# Heavy- and light-chain mutations at the interface of an antibody against a *Paenibacillus* pullulanase

## The covered surface

The antibody covered one face of a small, strand-rich protein. Neighboring strands offered it acidic side chains interspersed with a tyrosine and a hydrophobic patch of valines and a methionine. Beside them, a loop exposed a phenylalanine, an asparagine, a glycine and an arginine, and more acidic residues lay toward the edge. The target was pullulanase from *Paenibacillus*, and the sequence used may be one domain of it. Pullulanases are enzymes that cut the branch points of starch-like glucans. All structures and binding outcomes below were computed by models; none was measured.

Target sequence: MEFDYCELELHEPSGLLQISVGCRFVDEPNELYVIVLDAGEDGAVNRLQLMFNGMDCRYAFKAEESEAVLQYVRTSIAETEYASWFKNSLIYYDDNKK

Starting antibody, heavy and light chains: VH: DVQLQESGPGLVKPSQSLSLTCSVTGYSIAGARFWNWIRQFPGNKLEWMGYIFNRRVIYYNPSLKNRVSITRDTSKNQFFLKLNSVTAEDTARYYCTRLYNGADYWGQGTLVTVSA VL: DIVMTQSQKFMSTSVGDRVSITCKASQNVGNYLAWYQQKPGQSPKLLIYSATDRHTGVPDRFTGSGSGTDFTLTINNMKSEDLADYFCQQYRSTPLTFGAGTKLELK

The predicted pose of the binder on its target:
């Protein structure tokens, strides 16, 4: 899993930061996936979802993959007004997950 | 409930630009979904024109390259189609759609006729 | 571009029949395949995504099958409201492409 970019957009109605991370897998180098995260101002992550051409891949992220994504996001936002959002964040999924 | 509505002029002269607006209610266009423009020609042929996800992820049908742009305004919850240098072959019904596990929501479509 | 071929433009059927509509991709699209239904004067409506998954509210009599290059939409126990145009679409690769459609007619 290799990361290409990070894009940020504030979702005004919810107050959540919408984060999009372009990524590629080693065994599929020509296929560009998008990882979507929603984060609150305290750095709480509400969604971690892999998408491809509008398809929800229903991908189960391993703990090391989730941390790698979060670290890439922290590095990418360090020079933005959102730099303080991800200090000690944990991954939070919907109610159907541990 | 998610709803999409196309708007714009129904008649465009050859060589001019076609501009359409898709107004979305019931879902934020910044909400991790892809937003399509698809057109249907006389004879029912469907053509995908492009999609936008965010400012980084925008893809166009190569058959329309250099003529098409898709943009969005998240503060208005709208996304837009611009097609330059139109000809009579661009006469079609234009749909905006949401793409999430297929094109799951469609506007009702707007007919655009290109005629002198 | 990946070409999607629906070899039959028209199909005649009767109420209660089992109808199968085929779609062939020029390249392997895996399961990145959708089926749409369109009635006269209406927008297309999503029936099946991921080749086999029914969209919310789609009756059980609609089933999608296949993977790779050969796909089938099957209507079990055909009803009069199922008379429509049916389109397949691949979304494995841009440009996203549609079949030319199959019109289902009552015999």
């Amino acid at each position: 899993m290799e990361f290409d970019y990070c894009e940020l957009e504030l979702h005004e109605p919810s107050g959540l930061l919408q984060i999009s991370v372009g990524c590629r897998f080693v065994d599929e180098p020509n296929e560009l996936y998008v990882i979507v995260l929603d984060a609150g101002e305290d750095g709480a992550v509400n969604r971690l979802q892999l998408m491809f051409n509008g398809m929800d891949c229903r991908y189960a992220f391993k703990a090391e993959e989730s941390e790698a994504v979060l670290q890439y996001v922290r590095t990418s936002i360090a020079e933005t007004e959102y730099a303080s959002w991800f200090k000690n964040s944990l991954i939070y999924y919907d109610d159907n997950k541990k | 409930d998610v709803q999409l509505q196309e708007s714009g002029p129904g008649l465009v002269k050859p060589s001019q630009s076609l501009s359409l607006t898709c107004s979305v209610t019931g879902y934020s266009i910044a909400g991790a979904r892809f937003w399509n423009w698809i057109r249907q020609f006389p004879g029912n042929k469907l053509e995908w024109m492009g999609y936008i996800f965010n400012r980084r992820v925008i893809y166009y049908n190569p058959s329309l390259k250099n003529r098409v742009s898709i943009t969005r305004d998240t503060s208005k919850n709208q996304f837009f189609l611009k097609l330059n240098s139109v000809t009579a072959e661009d006469t079609a019904r234009y749909y905006c759609t949401r793409l999430y596990n297929g094109a799951d929501y469609w506007g009702q479509g707007t007919l655009v006729t290109v005629s002198a | 571009d990946i070409v999607m071929t629906q070899s039959q433009k028209f199909m005649s059927t009767s109420v209660g029949d089992r109808v199968s509509i085929t779609c062939k991709a020029s390249q392997n699209v895996g399961n990145y395949l959708a089926w749409y239904q369109q009635k006269p004067g209406q927008s297309p409506k999503l029936l099946i995504y991921s080749a086999t998954d029914r969209h919310t509210g789609v009756p059980d009599r609609f089933t999608g099958s296949g993977s790779g290059t050969d796909f089938t939409l099957t209507i079990n126990n055909m009803k009069s409201e199922d008379l429509a145009d049916y389109f397949c679409q691949q979304y494995r690769s841009t440009p996203l492409t549609f079949g030319a459609g199959t019109k289902l007619e009552l015999k």

Residues are numbered sequentially along each chain, not by an antibody scheme. In the starting model, the heavy chain lay across the strands and reached the loop around target N53 and G54, while the light chain covered the far side of that loop, near F52, M55 and R58. Each mutant below was compared with the baseline, meaning the best design up to that point.

## Light-chain edge and heavy CDR1

The first mutant carried two light-chain mutations, Y to F at position 49 and R to H at position 92. It was a poorer predicted binder, and the baseline stayed as it was. Light R92, in CDR3, had formed a salt bridge with target E31 and a backbone hydrogen bond to N53. H92 kept only the backbone bond. Position 49 was marginal to R58 before and after, and light Y32 lost its packing on F52. Histidine is a weaker positive charge than arginine, which may explain part of the decline.

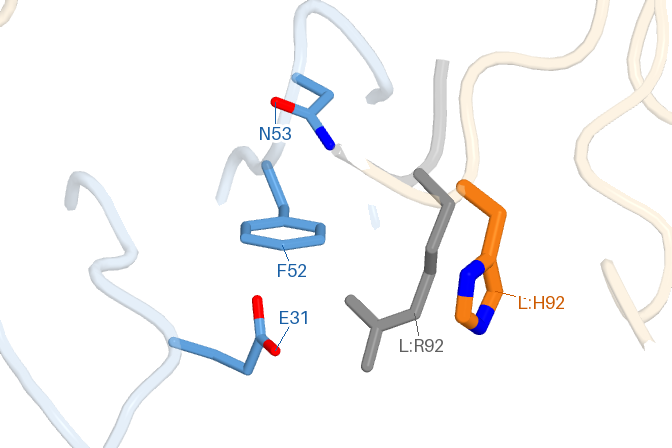
Light R to H at position 92, near target E31, F52 and N53, with the old side chain gray, the new one orange and the target's residues blue. Each close-up shows one of several predicted models, with close polar atoms joined by dashes; the text goes by what most predictions agree on, which may be fewer bonds.

The next mutant combined two mutations in heavy CDR1, A to T at position 30 and A to R at position 32. The calculation favored it, and both mutations entered the baseline. A30 had packed on target E9; T30 did the same and added a backbone hydrogen bond to Q18. A32 had only packed on V36. R32 kept that contact, formed a salt bridge with D38, and hydrogen-bonded to Q49 and to the backbone of R47. It also sat close to the like charge of R47. The new pairing with an acid probably outweighed that repulsion, though the two mutations were not separated.

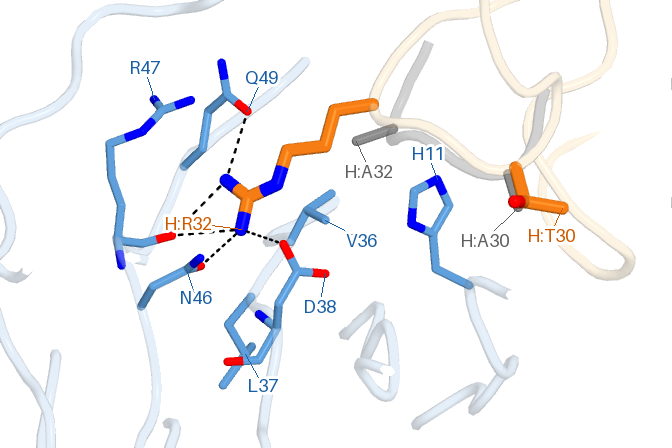
Heavy A to R at position 32 and A to T at position 30, near target V36, D38, R47 and Q49.

CDR1 was changed again with T to Y at heavy position 30 and G to L at heavy position 31. This mutant was disfavored, so T30 and G31 remained. Y30 gained many contacts: it packed on target E9, L10, H11 and Q18 and hydrogen-bonded to the backbone of several residues there. L31, like G31, only grazed Q18, and heavy S28 lost its packing on H11. The contacts do not explain the poorer result; a longer list of them did not translate into better predicted binding.

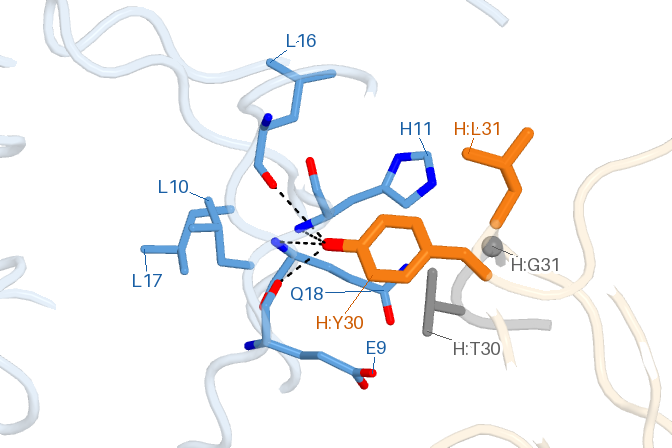
Heavy T to Y at position 30 and G to L at position 31, near target E9, L10, H11 and Q18.

## Heavy CDR1 and CDR2 across the strands

Two aromatic positions changed together in the next mutant, F to Y at heavy position 34 and F to I at heavy position 53. It was a far poorer predicted binder, and the model no longer placed the antibody with confidence. In the baseline, F34 packed on target M51 and G54, and F53 packed on V34 and V36. Y34 brought a polar hydroxyl to a largely nonpolar site, and I53 replaced a ring with a smaller side chain. Either change could have weakened the packing, and the pair does not show which mattered more.

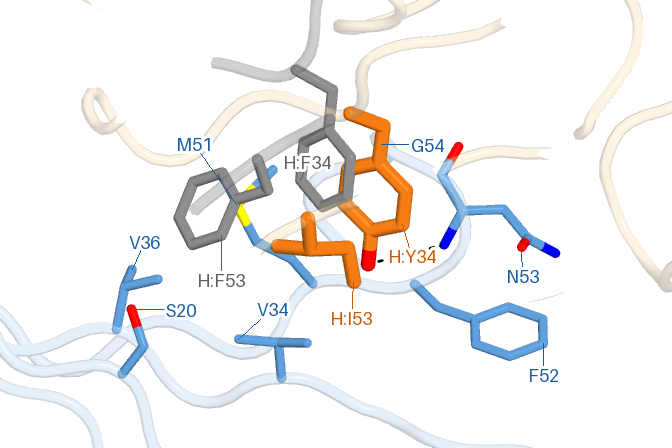
Heavy F to Y at position 34 and F to I at position 53, near target V34, V36, M51 and G54.

In heavy CDR2, Y was changed to N at position 51 and R to G at position 55. Predicted affinity was expected to fall by a large margin, again without a reliable placement. Y51 had packed on and hydrogen-bonded to target N53. R55 had packed on E7, formed a salt bridge with it and hydrogen-bonded to the backbone of L8. Asparagine is smaller than tyrosine and glycine has no side chain, so the mutant probably lost much of both attachments at once. Their separate contributions remain unknown.

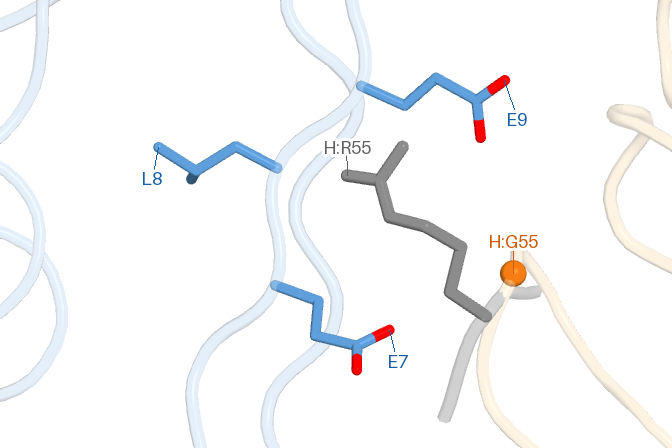
Heavy R to G at position 55, near target E7, L8 and E9.

The following mutant paired F to W at heavy position 34 with Y to L at light position 91. It was a better predicted binder and became the baseline, with W34 and L91 carried forward. W34 kept the packing on target M51 and G54 and extended it to V34, as might be expected of a larger aromatic side chain. L91 preserved both the backbone hydrogen bond to N53 and the packing on M55. Some polar contacts of heavy T30 and R32 were lost, while heavy F53 gained packing on S20. The improvement belongs to the pair, not to either mutation alone.

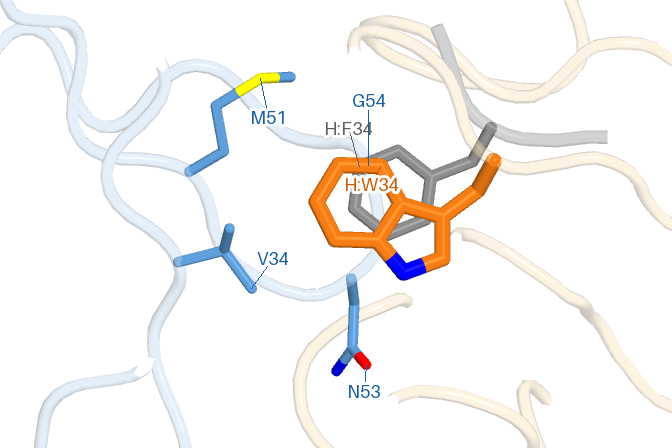
Heavy F to W at position 34, near target V34, M51, N53 and G54.

Heavy CDR1 then received T to A at position 30 and R to A at position 32. Predicted binding was essentially unchanged, and the baseline kept T30 and R32. A30 only grazed target E9 and Q18, where T30 had packed and hydrogen-bonded. A32 retained the packing on V36 but lost the salt bridge with D38 and the hydrogen bond to Q49. The contacts alone do not account for so small an effect. They do suggest that the polar contacts of T30 and R32 counted for little in this context.

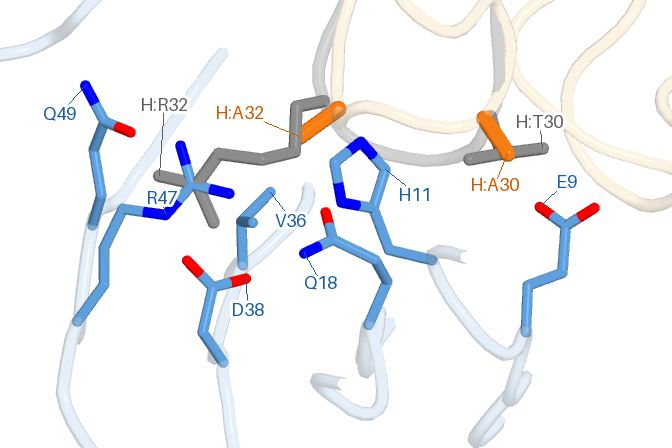
Heavy R to A at position 32 and T to A at position 30, near target E9, Q18, V36, D38 and Q49.

## Light-chain charges and the strand-facing heavy chain

Two light-chain mutations came next, D to E at position 53 and T to K at position 94. The calculation found no meaningful difference, and neither was adopted. E53 preserved the salt bridge with target R58, as a side chain of the same charge plausibly could. K94 gained a salt bridge with E31 and a hydrogen bond to N53, where T94 had been marginal. Elsewhere, heavy R55 and R56 lost packing on E7, and light R92 lost its backbone bond to N53. These losses may have offset the gains.

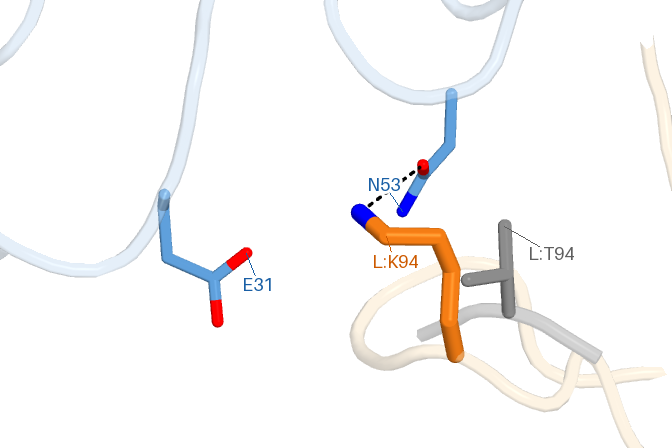
Light T to K at position 94, near target E31 and N53.

The next mutant combined W to F at heavy position 34 with V to T at heavy position 57. It was expected to enhance affinity, and F34 and T57 joined the baseline. F34 gave up the contact with target V34 but still packed on M51 and G54. V57 had packed on Y5, whereas T57 hydrogen-bonded to it, a polar contact that valine's side chain cannot make. Heavy N54 also gained packing on Y5, and heavy L99 on N53. Because position 34 changed at the same time, the gain cannot be assigned to T57 alone.

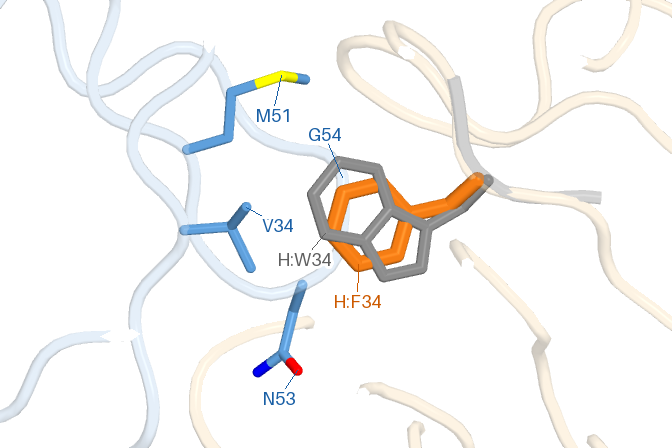
Heavy W to F at position 34, near target V34, M51, N53 and G54.

On the light chain, D was changed to S at position 53 and R to H at position 92. This mutant was a poorer predicted binder, and D53 and R92 were retained. D53 had formed a salt bridge with target R58, while S53 made no lasting contact. R92 now paired with E28, and H92 merely skirted F52 and N53. The likely reason is the loss of two charge pairs, since serine is uncharged and histidine only weakly basic.

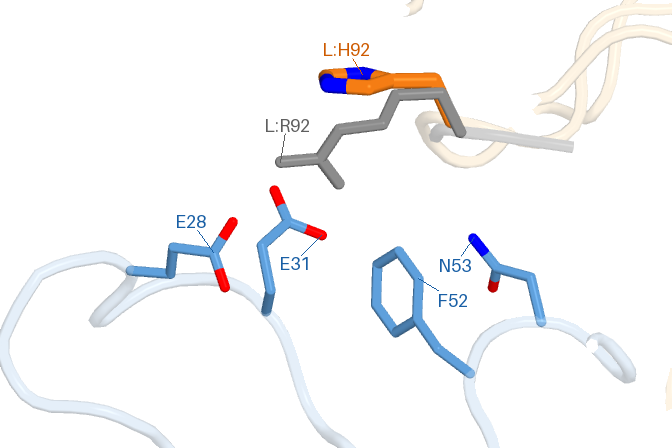
Light R to H at position 92, near target E28, E31, F52 and N53.

## Heavy CDR3 and its surroundings

Heavy CDR3 changed from Y to K at position 100, together with S to D at light position 50. The calculation disfavored the mutant, and the baseline was unchanged. Y100 had packed on target M51 and D56 and hydrogen-bonded to Q49; K100 was left with a marginal contact to G54. Light position 50 stayed peripheral to M55. Lysine has no aromatic ring, which probably cost the packing on M51, and its positive charge formed no salt bridge with D56.

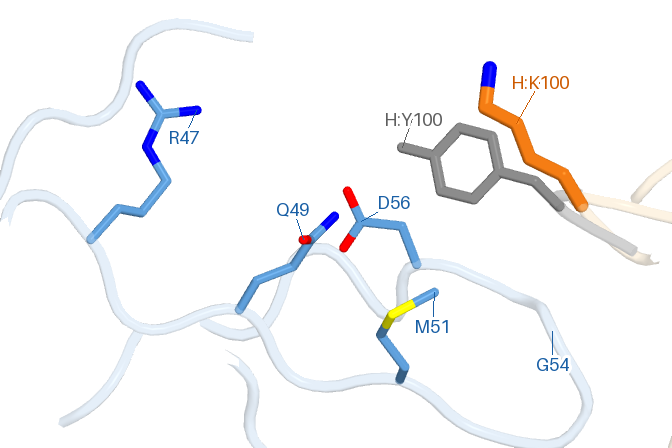
Heavy Y to K at position 100, near target Q49, M51, G54 and D56.

Another mutant changed F to W at heavy position 34 and R to E at heavy position 55. It was predicted to bind about as well as the baseline, which was kept. W34 again reached target V34 as well as M51 and G54. E55 lost the salt bridge with E7 and placed a like charge beside it. Heavy R32 gained hydrogen bonds to the backbone of I19 and L37 but lost the one to Q49. The expected repulsion at E7 was not reflected in the outcome, and the contacts do not settle whether the other mutation compensated.

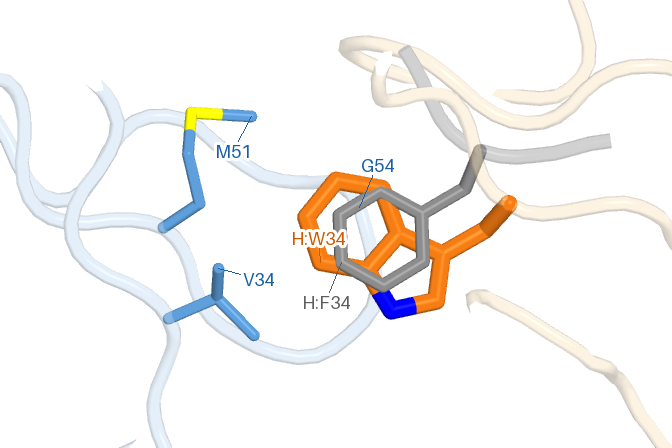
Heavy F to W at position 34, near target V34, M51 and G54.

Next, G was changed to D at heavy position 31 and Y to E at light position 32. The result was a poorer predicted binder, so both original residues stayed. Light Y32 had packed on target F52 and M55, which E32 only grazed. Heavy position 31 was marginal in both models. A charged carboxylate is a poor substitute for an aromatic ring against two nonpolar side chains, which offers a likely partial reason. Heavy T30 and R32 also lost hydrogen bonds to Q18 and Q49.

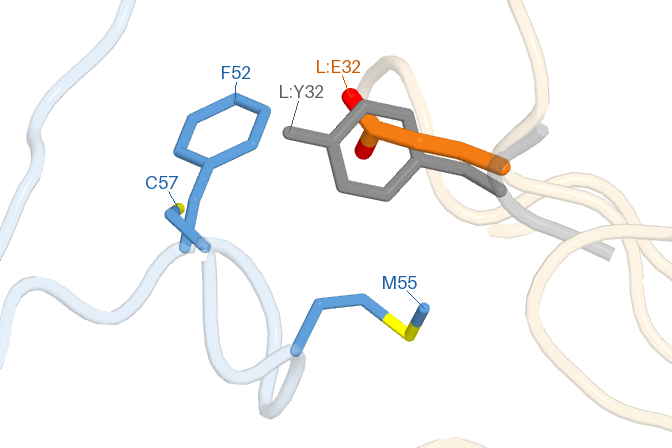
Light Y to E at position 32, near target F52, M55 and C57.

## The central loop, from CDR2 to CDR3

Here F was changed to I at heavy position 34 and N to G at heavy position 54. The mutant was far poorer in the calculation and was not adopted. I34 packed on target N53 in place of M51 and G54. Heavy N54 had packed on and hydrogen-bonded to Y5, but its glycine replacement only brushed E7. The loss of an aromatic ring and of a polar side chain plausibly weakened two sites together, with neither shown to dominate.

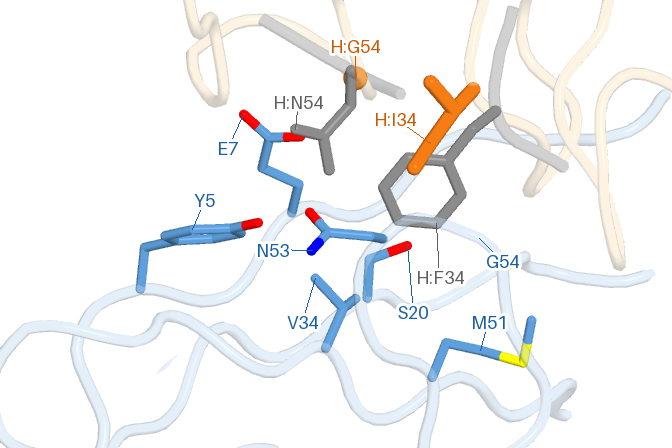
Heavy F to I at position 34 and N to G at position 54, near target Y5, E7, M51, N53 and G54.

Two mutations then fell in heavy CDR3, L to F at position 99 and N to G at position 101. Affinity was expected to be reduced, and the baseline stood. L99 had packed on target N53 and G54, but F99 was only peripheral there. G101 preserved the backbone-to-backbone hydrogen bond with G54 while losing the side-chain bond to the backbone of D56, an unavoidable loss for a residue without a side chain. New packing by heavy F34 and light L91 on N53 did not rescue the prediction.

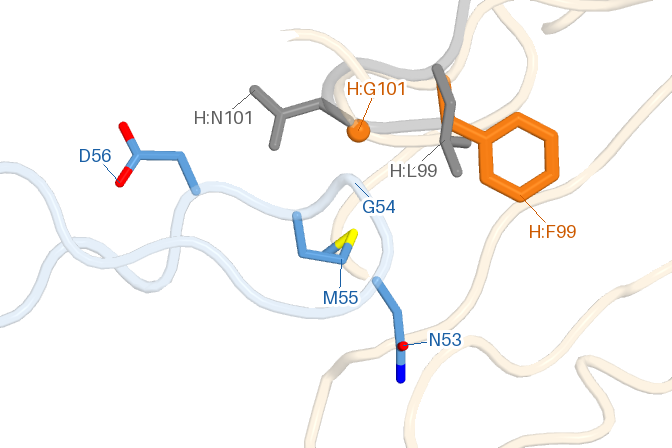
Heavy N to G at position 101 and L to F at position 99, near target N53, G54 and D56.

In heavy CDR2, Y was changed to H at position 51 and N to F at position 54. This was a far poorer predicted binder, and Y51 and N54 remained in place. H51 still packed on target N53 but lost the hydrogen bond. F54 packed on E7 and S20 instead of bonding to Y5. A nonpolar ring beside an acid and a serine is a doubtful exchange for a polar contact, although the change at position 51 may have contributed as much.

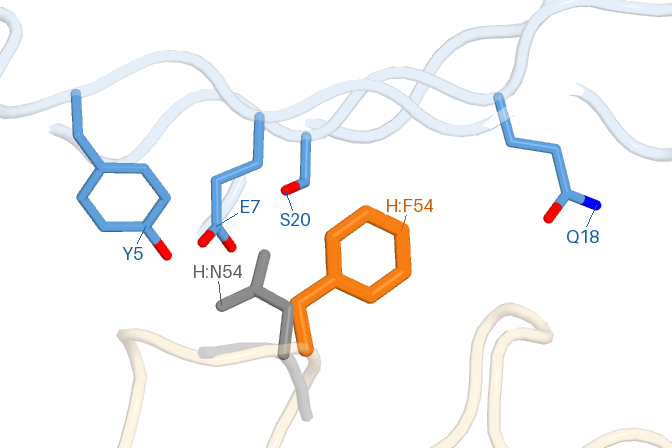
Heavy N to F at position 54, near target Y5, E7, Q18 and S20.

## The complete interface

The best design was the mutant that brought in F34 and T57. Relative to the start, it carried A to T at position 30, A to R at position 32 and V to T at position 57 in the heavy chain, and Y to L at position 91 in the light chain. Heavy position 34 had returned to its original F. The design was a far better predicted binder than the starting antibody, and its modelled interface was confident.

Final antibody, heavy and light chains: VH: DVQLQESGPGLVKPSQSLSLTCSVTGYSITGRRFWNWIRQFPGNKLEWMGYIFNRRTIYYNPSLKNRVSITRDTSKNQFFLKLNSVTAEDTARYYCTRLYNGADYWGQGTLVTVSA VL: DIVMTQSQKFMSTSVGDRVSITCKASQNVGNYLAWYQQKPGQSPKLLIYSATDRHTGVPDRFTGSGSGTDFTLTINNMKSEDLADYFCQQLRSTPLTFGAGTKLELK

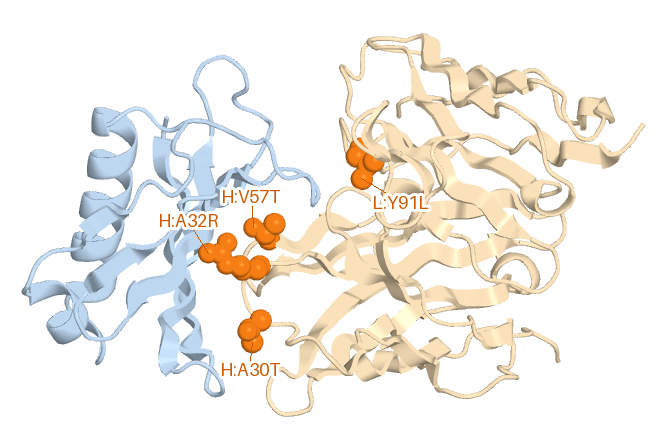
The whole final complex, with the target pale blue, the binder pale orange and the side chains that differ from the start shown as orange spheres.

## What this target wants from a binder

The predictions favor a nonpolar aromatic side chain at heavy position 34, against target M51 and G54. F and W both served, whereas Y and I appeared only in far poorer pairs. They also favor F at heavy position 53, over the valines, and Y at position 100, against M51. Around N53 and Y5, heavy Y51 and N54 looked valuable: every replacement tried fell in a far poorer mutant, always alongside another mutation. T57 suited Y5 in the best design, but its separate effect is unknown. In heavy CDR3, L99 and N101 appeared better kept than changed to F and G.

Charge should complement the target's acids and its R58. On the light chain, the predictions favor R at position 92, facing E28 and E31, and an acid at position 53, facing R58. H92 was disfavored in both pairs that contained it. Heavy R55 matched E7, yet E was tolerated there beside W34, so that salt bridge may not be essential. T30 and R32 arrived with an improvement, but reverting both later changed little, so their benefit may depend on context.

The light chain also appeared to need an aromatic residue at position 32 against F52 and M55, while L91 was compatible with the loop. What the predictions advise against is a charge in place of an aromatic ring, a loss of side chain at the central contacts, and bulk added at heavy positions 30 and 31 merely to collect contacts. Since the mutations were tested in pairs, most of these preferences remain provisional.